# Point mutations in a minibinder against Immunity protein 8

Target, Immunity protein 8 from Gammaproteobacteria: MNIELLGISSDQLEPSDSGYPEDFENFDVLIELDLCFENHQADSVFFEFYVASPNAVSCRPINCFSPPTLVIEEFDWNVIKNRVAKLLVHANGSNSWTDVATKLSGQIRPVNLSCFPW

Starting minibinder, 85 residues: SLTLTDEQREKMLSAYEQYKPLLSPEERAVVESAINAIEQEEYDEKTMNYLMNQAESPALTEFLRNLRLFVMKVRRQNALAERAQ

A model of the two together, with the target as the first chain:
Amino acid sequence: MNIELLGISSDQLEPSDSGYPEDFENFDVLIELDLCFENHQADSVFFEFYVASPNAVSCRPINCFSPPTLVIEEFDWNVIKNRVAKLLVHANGSNSWTDVATKLSGQIRPVNLSCFPW
Amino acid sequence: SLTLTDEQREKMLSAYEQYKPLLSPEERAVVESAINAIEQEEYDEKTMNYLMNQAESPALTEFLRNLRLFVMKVRRQNALAERAQ
Repeated sequence: MNIELLGISSDQLEPSDSGYPEDFENFDVLIELDLCFENHQADSVFFEFYVASPNAVSCRPINCFSPPTLVIEEFDWNVIKNRVAKLLVHANGSNSWTDVATKLSGQIRPVNLSCFPW
Repeated sequence: SLTLTDEQREKMLSAYEQYKPLLSPEERAVVESAINAIEQEEYDEKTMNYLMNQAESPALTEFLRNLRLFVMKVRRQNALAERAQ
């Protein structure tokens, strides 16, 4: 089944789906992806990754595992959306969210809240 | 619309009850206020994002984030149901 992107946003931006960080050259922003299998829009799953500038990444805590991150010089929704679109093509033909998460491992990850069913 | 079905309301309240032990009394008051706003159809995304950005504990931030994502799912599910009528 093919993957559809229903929405892309960040709670750190205003508006969440179109806003920009205060400094478009120094940012570290958590992006949320609302994904579904084609024709299954009621059964979506959220994925996440960070979008960060190189200098923001260099300021992250040492001795920590890095979360999935897209590194770009300037914050730009068109760049981010194009990169996500290309990434999601690699998960087409999947039959489960576990398969999607495996194929996209290291680049995006499922949002995990153990007490909310997705 | 944001009118919760019985099933959607049960999912939300059950999730809160499971997460509640990780929250302080002050944090529980914040979450309960947000839940009440959802149930009264007075939910405001700007207010929710403000609360998330002011949260100083990982547990509060995580639950508020998931509550926001739950509301997004409810709105989609309800819109799809309305179009099928």

The site combines strands bearing target Leu6, Leu30, Glu32, Asp34 and Phe46 with loops around target Asp11, Ala42 and Phe116. The binder meets it mainly through helix 4, with support from helices 1 and 3. All structures and binding effects described here are computed, not measured.

Each mutant carries one mutation in the binder and is compared with the parent sequence, meaning the best design up to that point. A mutation is carried forward only where stated.

## 1. Phe63 to Ile

Binder Phe63, in helix 4, rests against target Cys115 and Phe116. Judged against the parent sequence, Phe63 to Ile confers no appreciable change in predicted binding. The isoleucine only grazes target Phe116, which suggests that the ring's fuller contact contributes little.

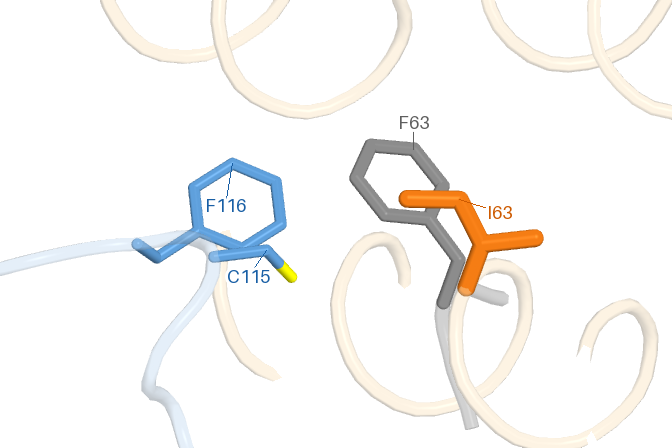
Phe63 to Ile beside target Cys115 and Phe116, with the old side chain in gray, the new one in orange and target residues in blue. Here and below, any dashes link polar atoms that lie close in one sampled model; the text goes by what most predictions agree on, which may be fewer bonds.

## 2. Asn49 to His

Binder Asn49, in helix 3, lies against target Asp11. In the modelled complex, the Asn49 to His mutant binds about as favorably as the parent sequence. The histidine hydrogen-bonds to the backbone of target Asp11 and touches Gln12, while binder Arg65 stops packing against target Glu32. These changes may offset each other.

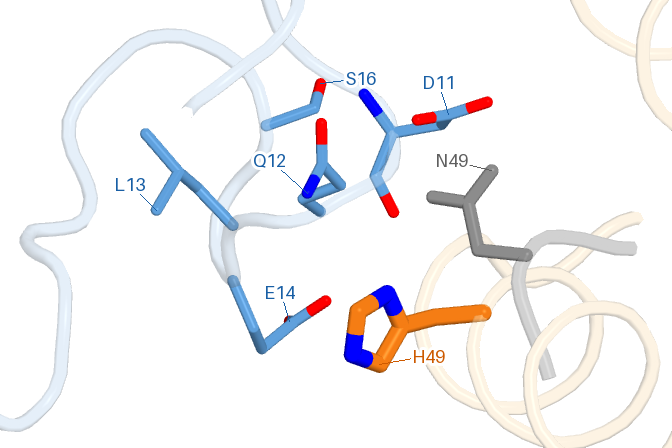
Asn49 to His beside target Asp11, Gln12 and neighboring loop residues.

## 3. Leu80 to His

Binder Leu80, late in helix 4, contacts target Gln41 and Ala42. When Leu80 to His is introduced into the parent sequence, predicted binding holds steady. The histidine keeps only the Ala42 contact, so this end of the interface does not appear to require an aliphatic side chain.

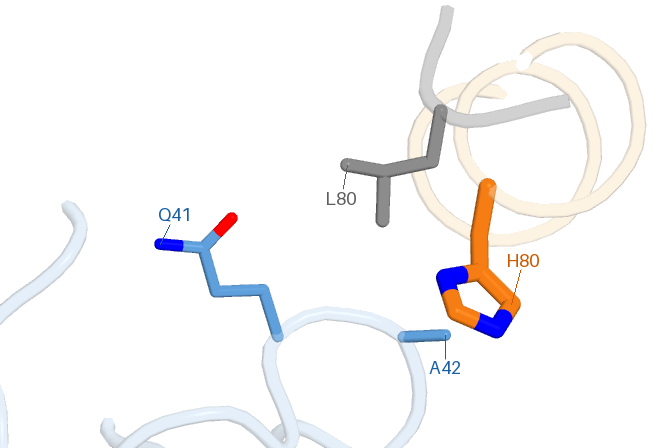
Leu80 to His with target Gln41 and Ala42.

## 4. Leu69 to Pro

Binder Leu69 sits in the middle of helix 4, against target Phe46. With Leu69 to Pro, affinity is expected to fall far below that of the parent sequence. The mutant cannot be placed reliably on the target. Proline lacks the backbone amide hydrogen that a helix needs, so it probably distorts the main binding helix while also removing a hydrophobic contact.

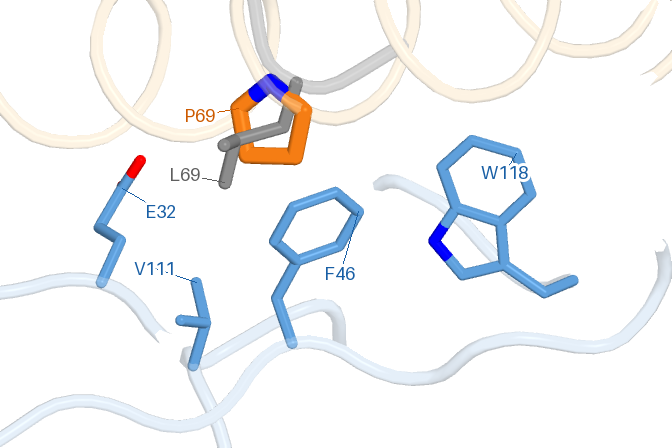
Leu69 to Pro with target Glu32, Phe46, Val111 and Trp118.

## 5. Phe70 to Ile

Binder Phe70, in helix 4, leans on target Phe116. Phe70 to Ile, compared with the parent sequence, is predicted to preserve affinity. The isoleucine retains that contact, and both it and binder Gln8 now reach target Trp118. A nonpolar side chain without a ring seems sufficient here.

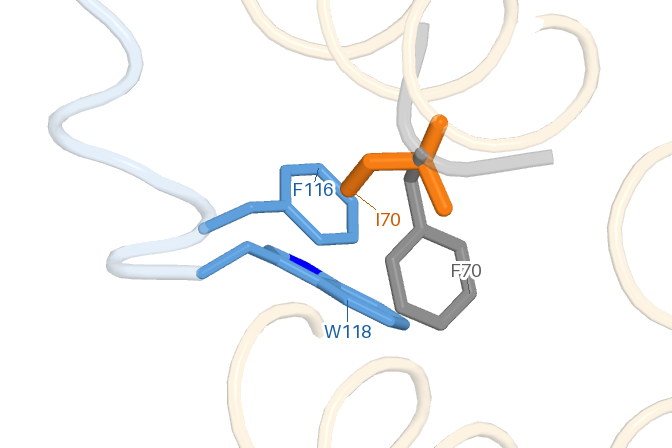
Phe70 to Ile with target Phe116 and Trp118.

## 6. Gln40 to Asp

Binder Gln40, in helix 2, makes no lasting contact with the target. Relative to the parent sequence, Gln40 to Asp leaves computed binding essentially unchanged. The aspartate also stays clear of the target, which probably explains why its charge is tolerated.

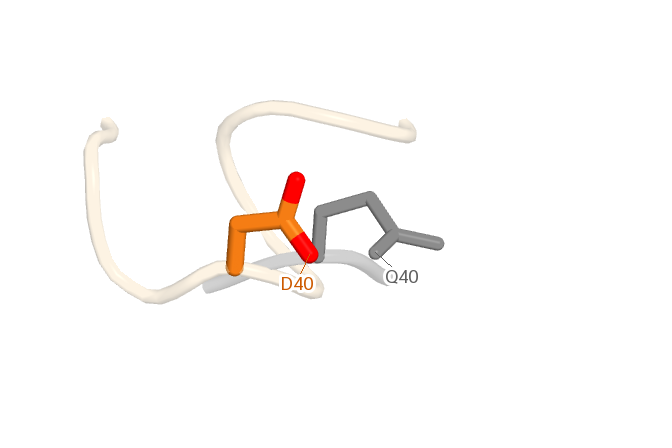
Gln40 to Asp, with no target residue near enough to show.

## 7. Leu67 to Phe

Binder Leu67, in helix 4, only brushes target Phe116. In the predicted complex, the Leu67 to Phe mutant binds about as well as the parent sequence. The ring settles against Phe116, but contacts are lost between binder Asn49 and target Asp11 and between binder Arg65 and target Val111. Those losses may cancel the local gain.

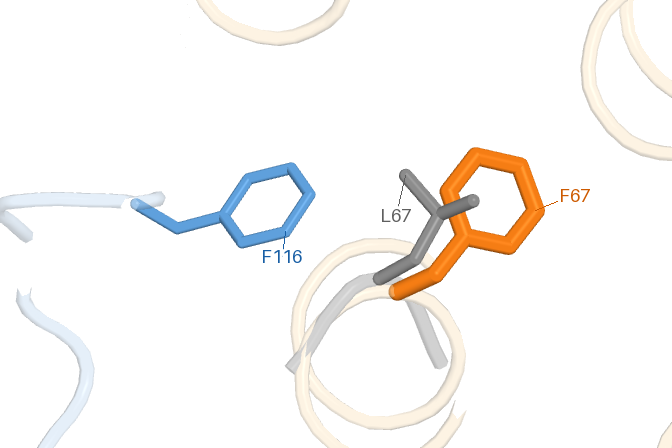
Leu67 to Phe beside target Phe116.

## 8. Gln18 to Met

Binder Gln18, in helix 1, has no consistent partner on the target. When Gln18 to Met enters the parent sequence, modelled binding stays level. The methionine reaches target Cys115, but extra nonpolar contact at this spot appears to add little.

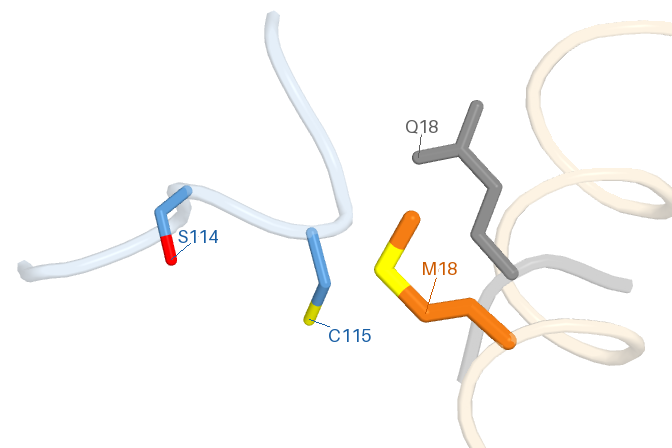
Gln18 to Met with target Ser114 and Cys115.

## 9. Met72 to Ile

Binder Met72, in helix 4, lies against target Phe46. With Met72 to Ile, affinity is expected to increase over that of the parent sequence. The isoleucine keeps the Phe46 contact. Binder Arg68 gains a hydrogen bond to target Ser9, while binder Gln77 loses its bond to the backbone of target Ala42.

Isoleucine is less flexible than methionine and may meet the aromatic ring at a smaller cost in lost motion, although the new Arg68 bond could also contribute. Ile72 is carried forward.

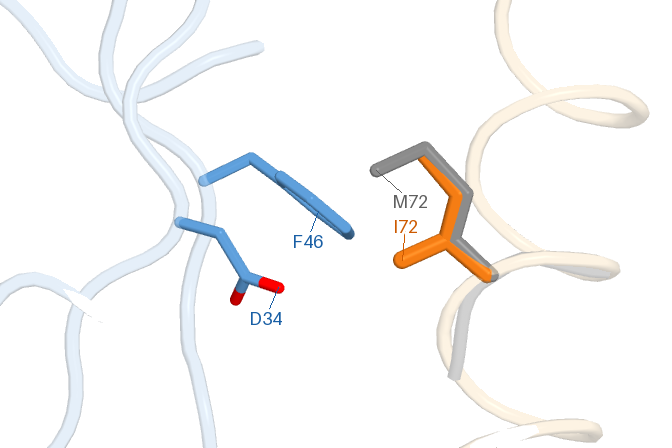
Met72 to Ile with target Asp34 and Phe46.

## 10. Arg65 to Pro

Binder Arg65, in helix 4, lies against target Glu32 and Val111 and forms salt bridges with target Glu32 and Glu48. Judged against the parent sequence, Arg65 to Pro confers greatly diminished predicted binding. No dependable bound arrangement emerges. The mutation removes a positive charge from an acidic patch and probably disturbs the helix, and this mutant cannot separate those effects.

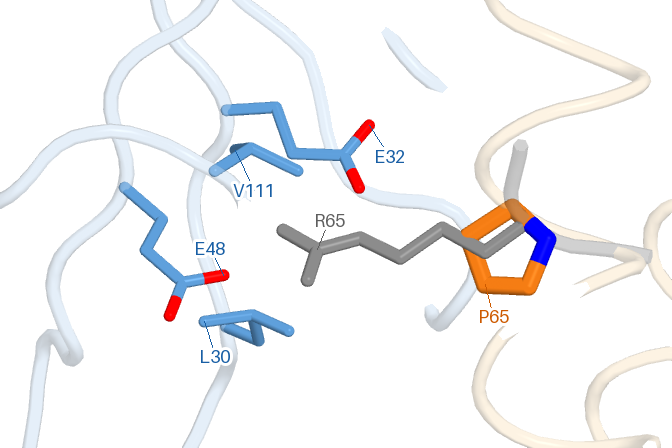
Arg65 to Pro, overlaid on the parent's pose, with target Leu30, Glu32, Glu48 and Val111.

## 11. Asn66 to Phe

Binder Asn66, in helix 4, contacts target Leu113, Cys115 and Phe116. In the modelled complex, the Asn66 to Phe mutant binds more favorably than the parent sequence. The new ring rests on target Trp118 instead, and binder Phe70 loses contact with target Phe116. This largely nonpolar stretch of the target plausibly suits an aromatic ring better than a polar amide, though the contacts alone do not explain the gain. Phe66 joins Ile72 in the parent sequence.

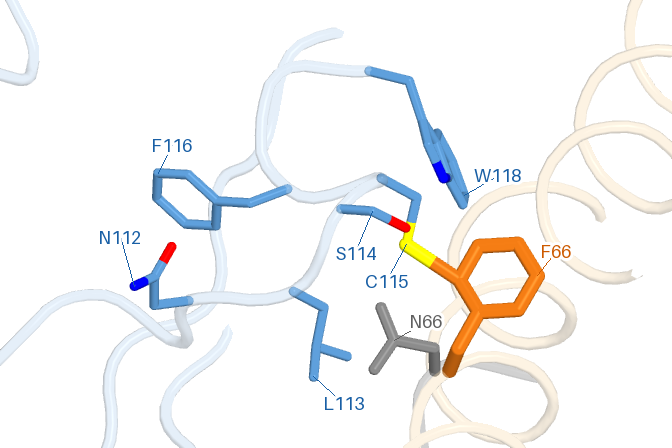
Asn66 to Phe with target Leu113, Cys115, Phe116, Trp118 and their neighbors.

## 12. Gln77 to Lys

Binder Gln77, in helix 4, now makes only glancing contact with target Ala42. When Gln77 to Lys is introduced into the parent sequence, predicted binding holds steady. The lysine touches Ala42 just as lightly, and its charge apparently finds no partner.

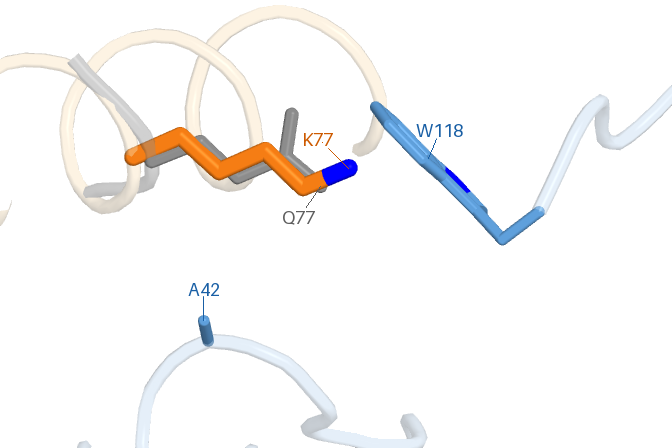
Gln77 to Lys with target Ala42 and Trp118.

## 13. Met52 to Ile

Binder Met52, in helix 3, sits against target Asp11. With Met52 to Ile, affinity is expected to rise far above that of the parent sequence. The isoleucine keeps the same partner, but binder Arg65 rearranges. It leaves target Glu32, Glu48 and Val111, lies against target Asp11 and Leu30, and forms a salt bridge with Asp11.

The shorter, branched side chain may give the arginine room to reach this aspartate, which would make the benefit partly indirect. Ile52 is carried forward with Phe66 and Ile72.

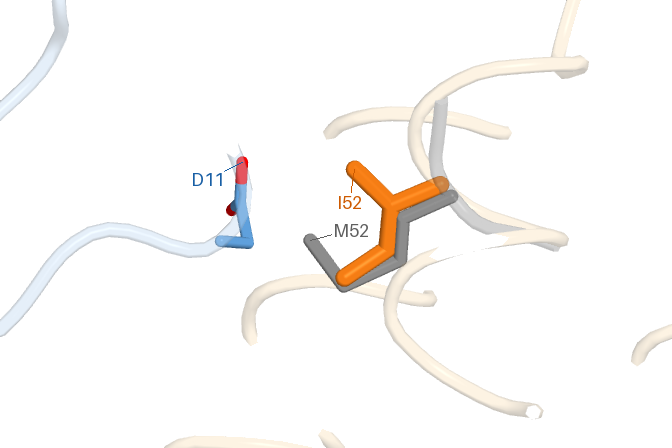
Met52 to Ile beside target Asp11.

## 14. Arg65 to Leu

Binder Arg65 now pairs with target Asp11 and touches target Leu30. Arg65 to Leu, compared with the parent sequence, is predicted to reduce affinity sharply. The mutant's position on the target is uncertain. Leucine is well suited to helices, so the likely cause is the loss of arginine's charge and reach.

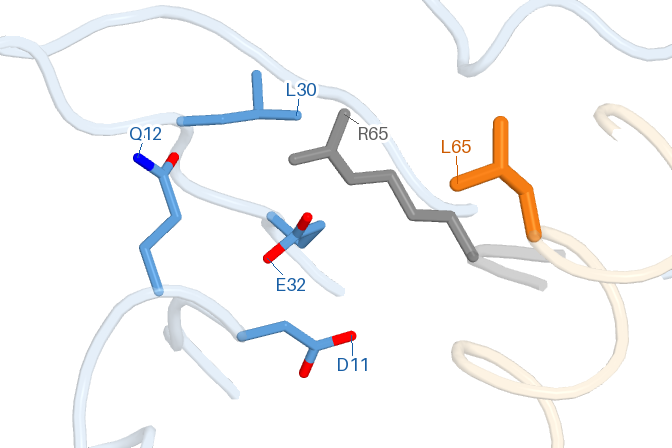
Arg65 to Leu with target Asp11, Gln12, Leu30 and Glu32.

## 15. Arg65 to Ala

This mutation trims binder Arg65, which spans target Asp11 and Leu30, to a methyl group. Against the parent sequence, Arg65 to Ala confers much weaker computed binding. The alanine just skims target Leu113, and the binder shifts.

In helix 3, binder Lys46 loses contact with target Glu14, and binder Asn49 and Ile52 part from target Asp11. Binder Arg68 gains a salt bridge to target Asp11, and binder Arg76 gains packing against target Gly7 and Asp34, evidently without compensating. Arg65 may therefore help hold helix 3 against the target loop.

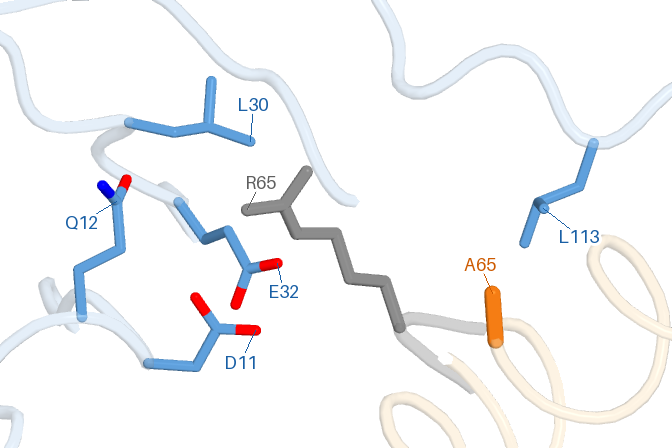
Arg65 to Ala with target Asp11, Gln12, Leu30, Glu32 and Leu113.

## 16. Leu69 to Ala

Binder Leu69 now nestles among target Glu32, Phe46 and Val111. In the modelled complex, the Leu69 to Ala mutant binds less favorably than the parent sequence. The alanine reaches only Phe46, and binder Arg65 stops packing against target Asp11. Because alanine favors helices, the decline suggests that leucine's nonpolar bulk matters in its own right.

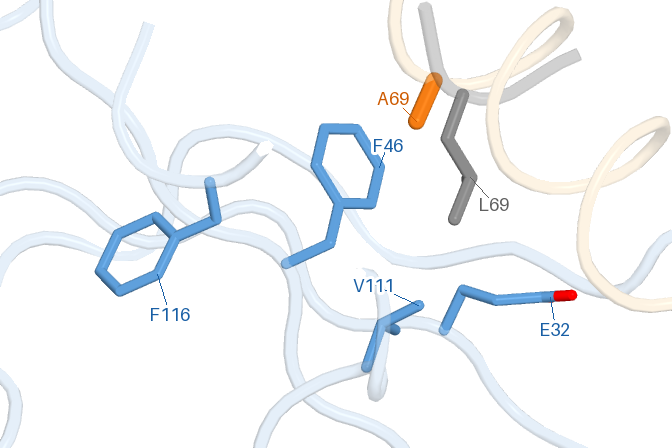
Leu69 to Ala with target Glu32, Phe46, Val111 and Phe116.

## 17. Arg68 to Lys

Binder Arg68, in helix 4, hydrogen-bonds to target Ser9 and Ser16, touches target Asp11 and forms a salt bridge with target Glu32. When Arg68 to Lys is introduced into the parent sequence, predicted binding declines. The lysine pairs with Asp11 and Glu32 but bonds to neither serine.

Binder Arg65 leaves target Asp11 and Leu30 for Glu32, while binder Tyr19 gains a hydrogen bond to target Ser114 and binder Glu62 meets target Leu113. Charge alone seems insufficient, probably because arginine's broad guanidinium group supports a hydrogen-bond network that lysine cannot reproduce.

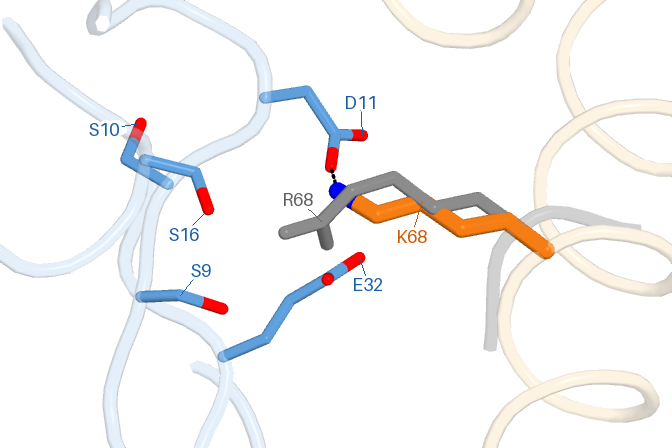
Arg68 to Lys with target Ser9, Ser10, Asp11, Ser16 and Glu32.

## 18. Asn49 to Leu

Binder Asn49 still rests against target Asp11. With Asn49 to Leu, affinity is expected to decrease relative to the parent sequence. The leucine keeps that contact and adds target Ser16. Since histidine is tolerated here in an earlier parent, the penalty may come from covering a polar, acidic loop with a side chain that cannot hydrogen-bond.

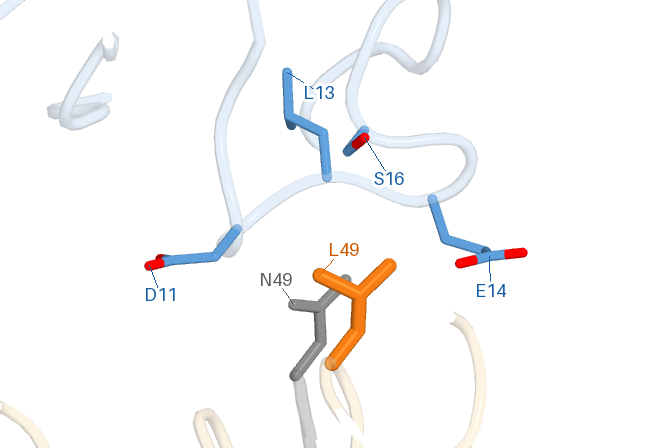
Asn49 to Leu with target Asp11, Leu13, Glu14 and Ser16.

## 19. Val30 to Phe

Binder Val30, in helix 2, has no persistent target contact. Val30 to Phe, compared with the parent sequence, is predicted to preserve affinity. The phenylalanine likewise stays off the interface, which probably accounts for the result. Binder Arg65 loses its packing against target Asp11, though not its salt bridge, at no apparent cost.

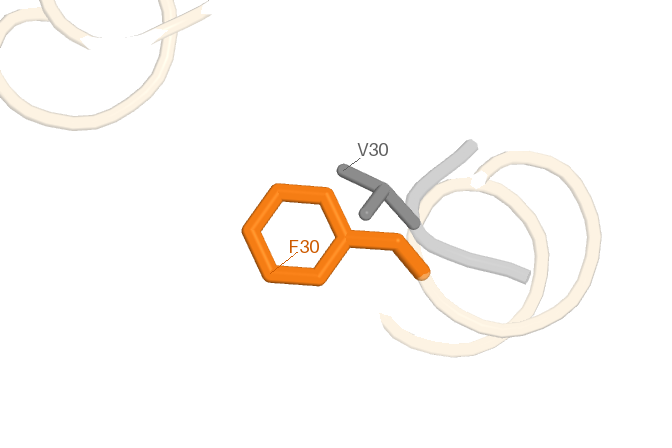
Val30 to Phe, with no target residue close enough to draw.

## What the target wants from a binder

The best design overall combines Met52 to Ile, Asn66 to Phe and Met72 to Ile. It is predicted to bind far better than the starting sequence, and its interface is modelled with confidence.

Final sequence: SLTLTDEQREKMLSAYEQYKPLLSPEERAVVESAINAIEQEEYDEKTMNYLINQAESPALTEFLRFLRLFVIKVRRQNALAERAQ

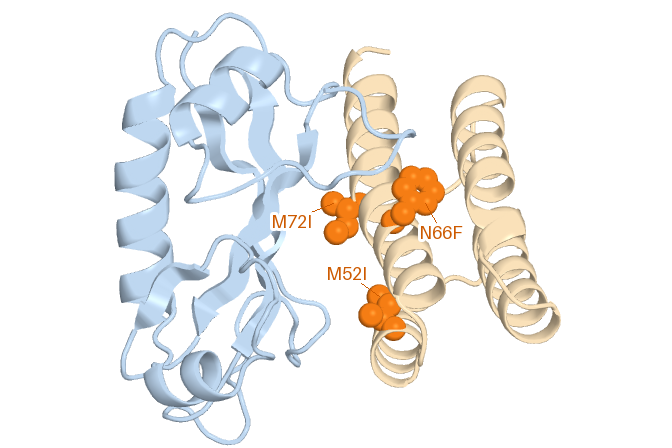
The whole final complex, with the target in pale blue, the binder in pale orange and side chains that differ from the start as orange spheres.

The predictions favor an unbroken helix 4 that presents arginines to the target's acidic residues. Binder Arg65 pairs with target Asp11, and binder Arg68 links target Glu32, Ser9 and Ser16. Binder Arg76 pairs with target Asp34, and binder Lys73 bonds to the backbone of target Ser44, although no mutant tests either position.

On the same helix, the predictions favor substantial nonpolar side chains. Binder Leu69 and Ile72 cover target Phe46, and in the final model binder Phe66 lies against target Leu113, Cys115 and Phe116. On helix 3, facing target Asp11, they favor a branched isoleucine at position 52 and a polar residue at position 49.

Binder positions 18, 30, 40, 63, 67, 70, 77 and 80 each tolerate the one substitution tried, without predicted gain. The predictions argue against proline in helix 4, replacing Arg65, lysine at position 68, a small side chain at position 69 and a purely nonpolar one at position 49.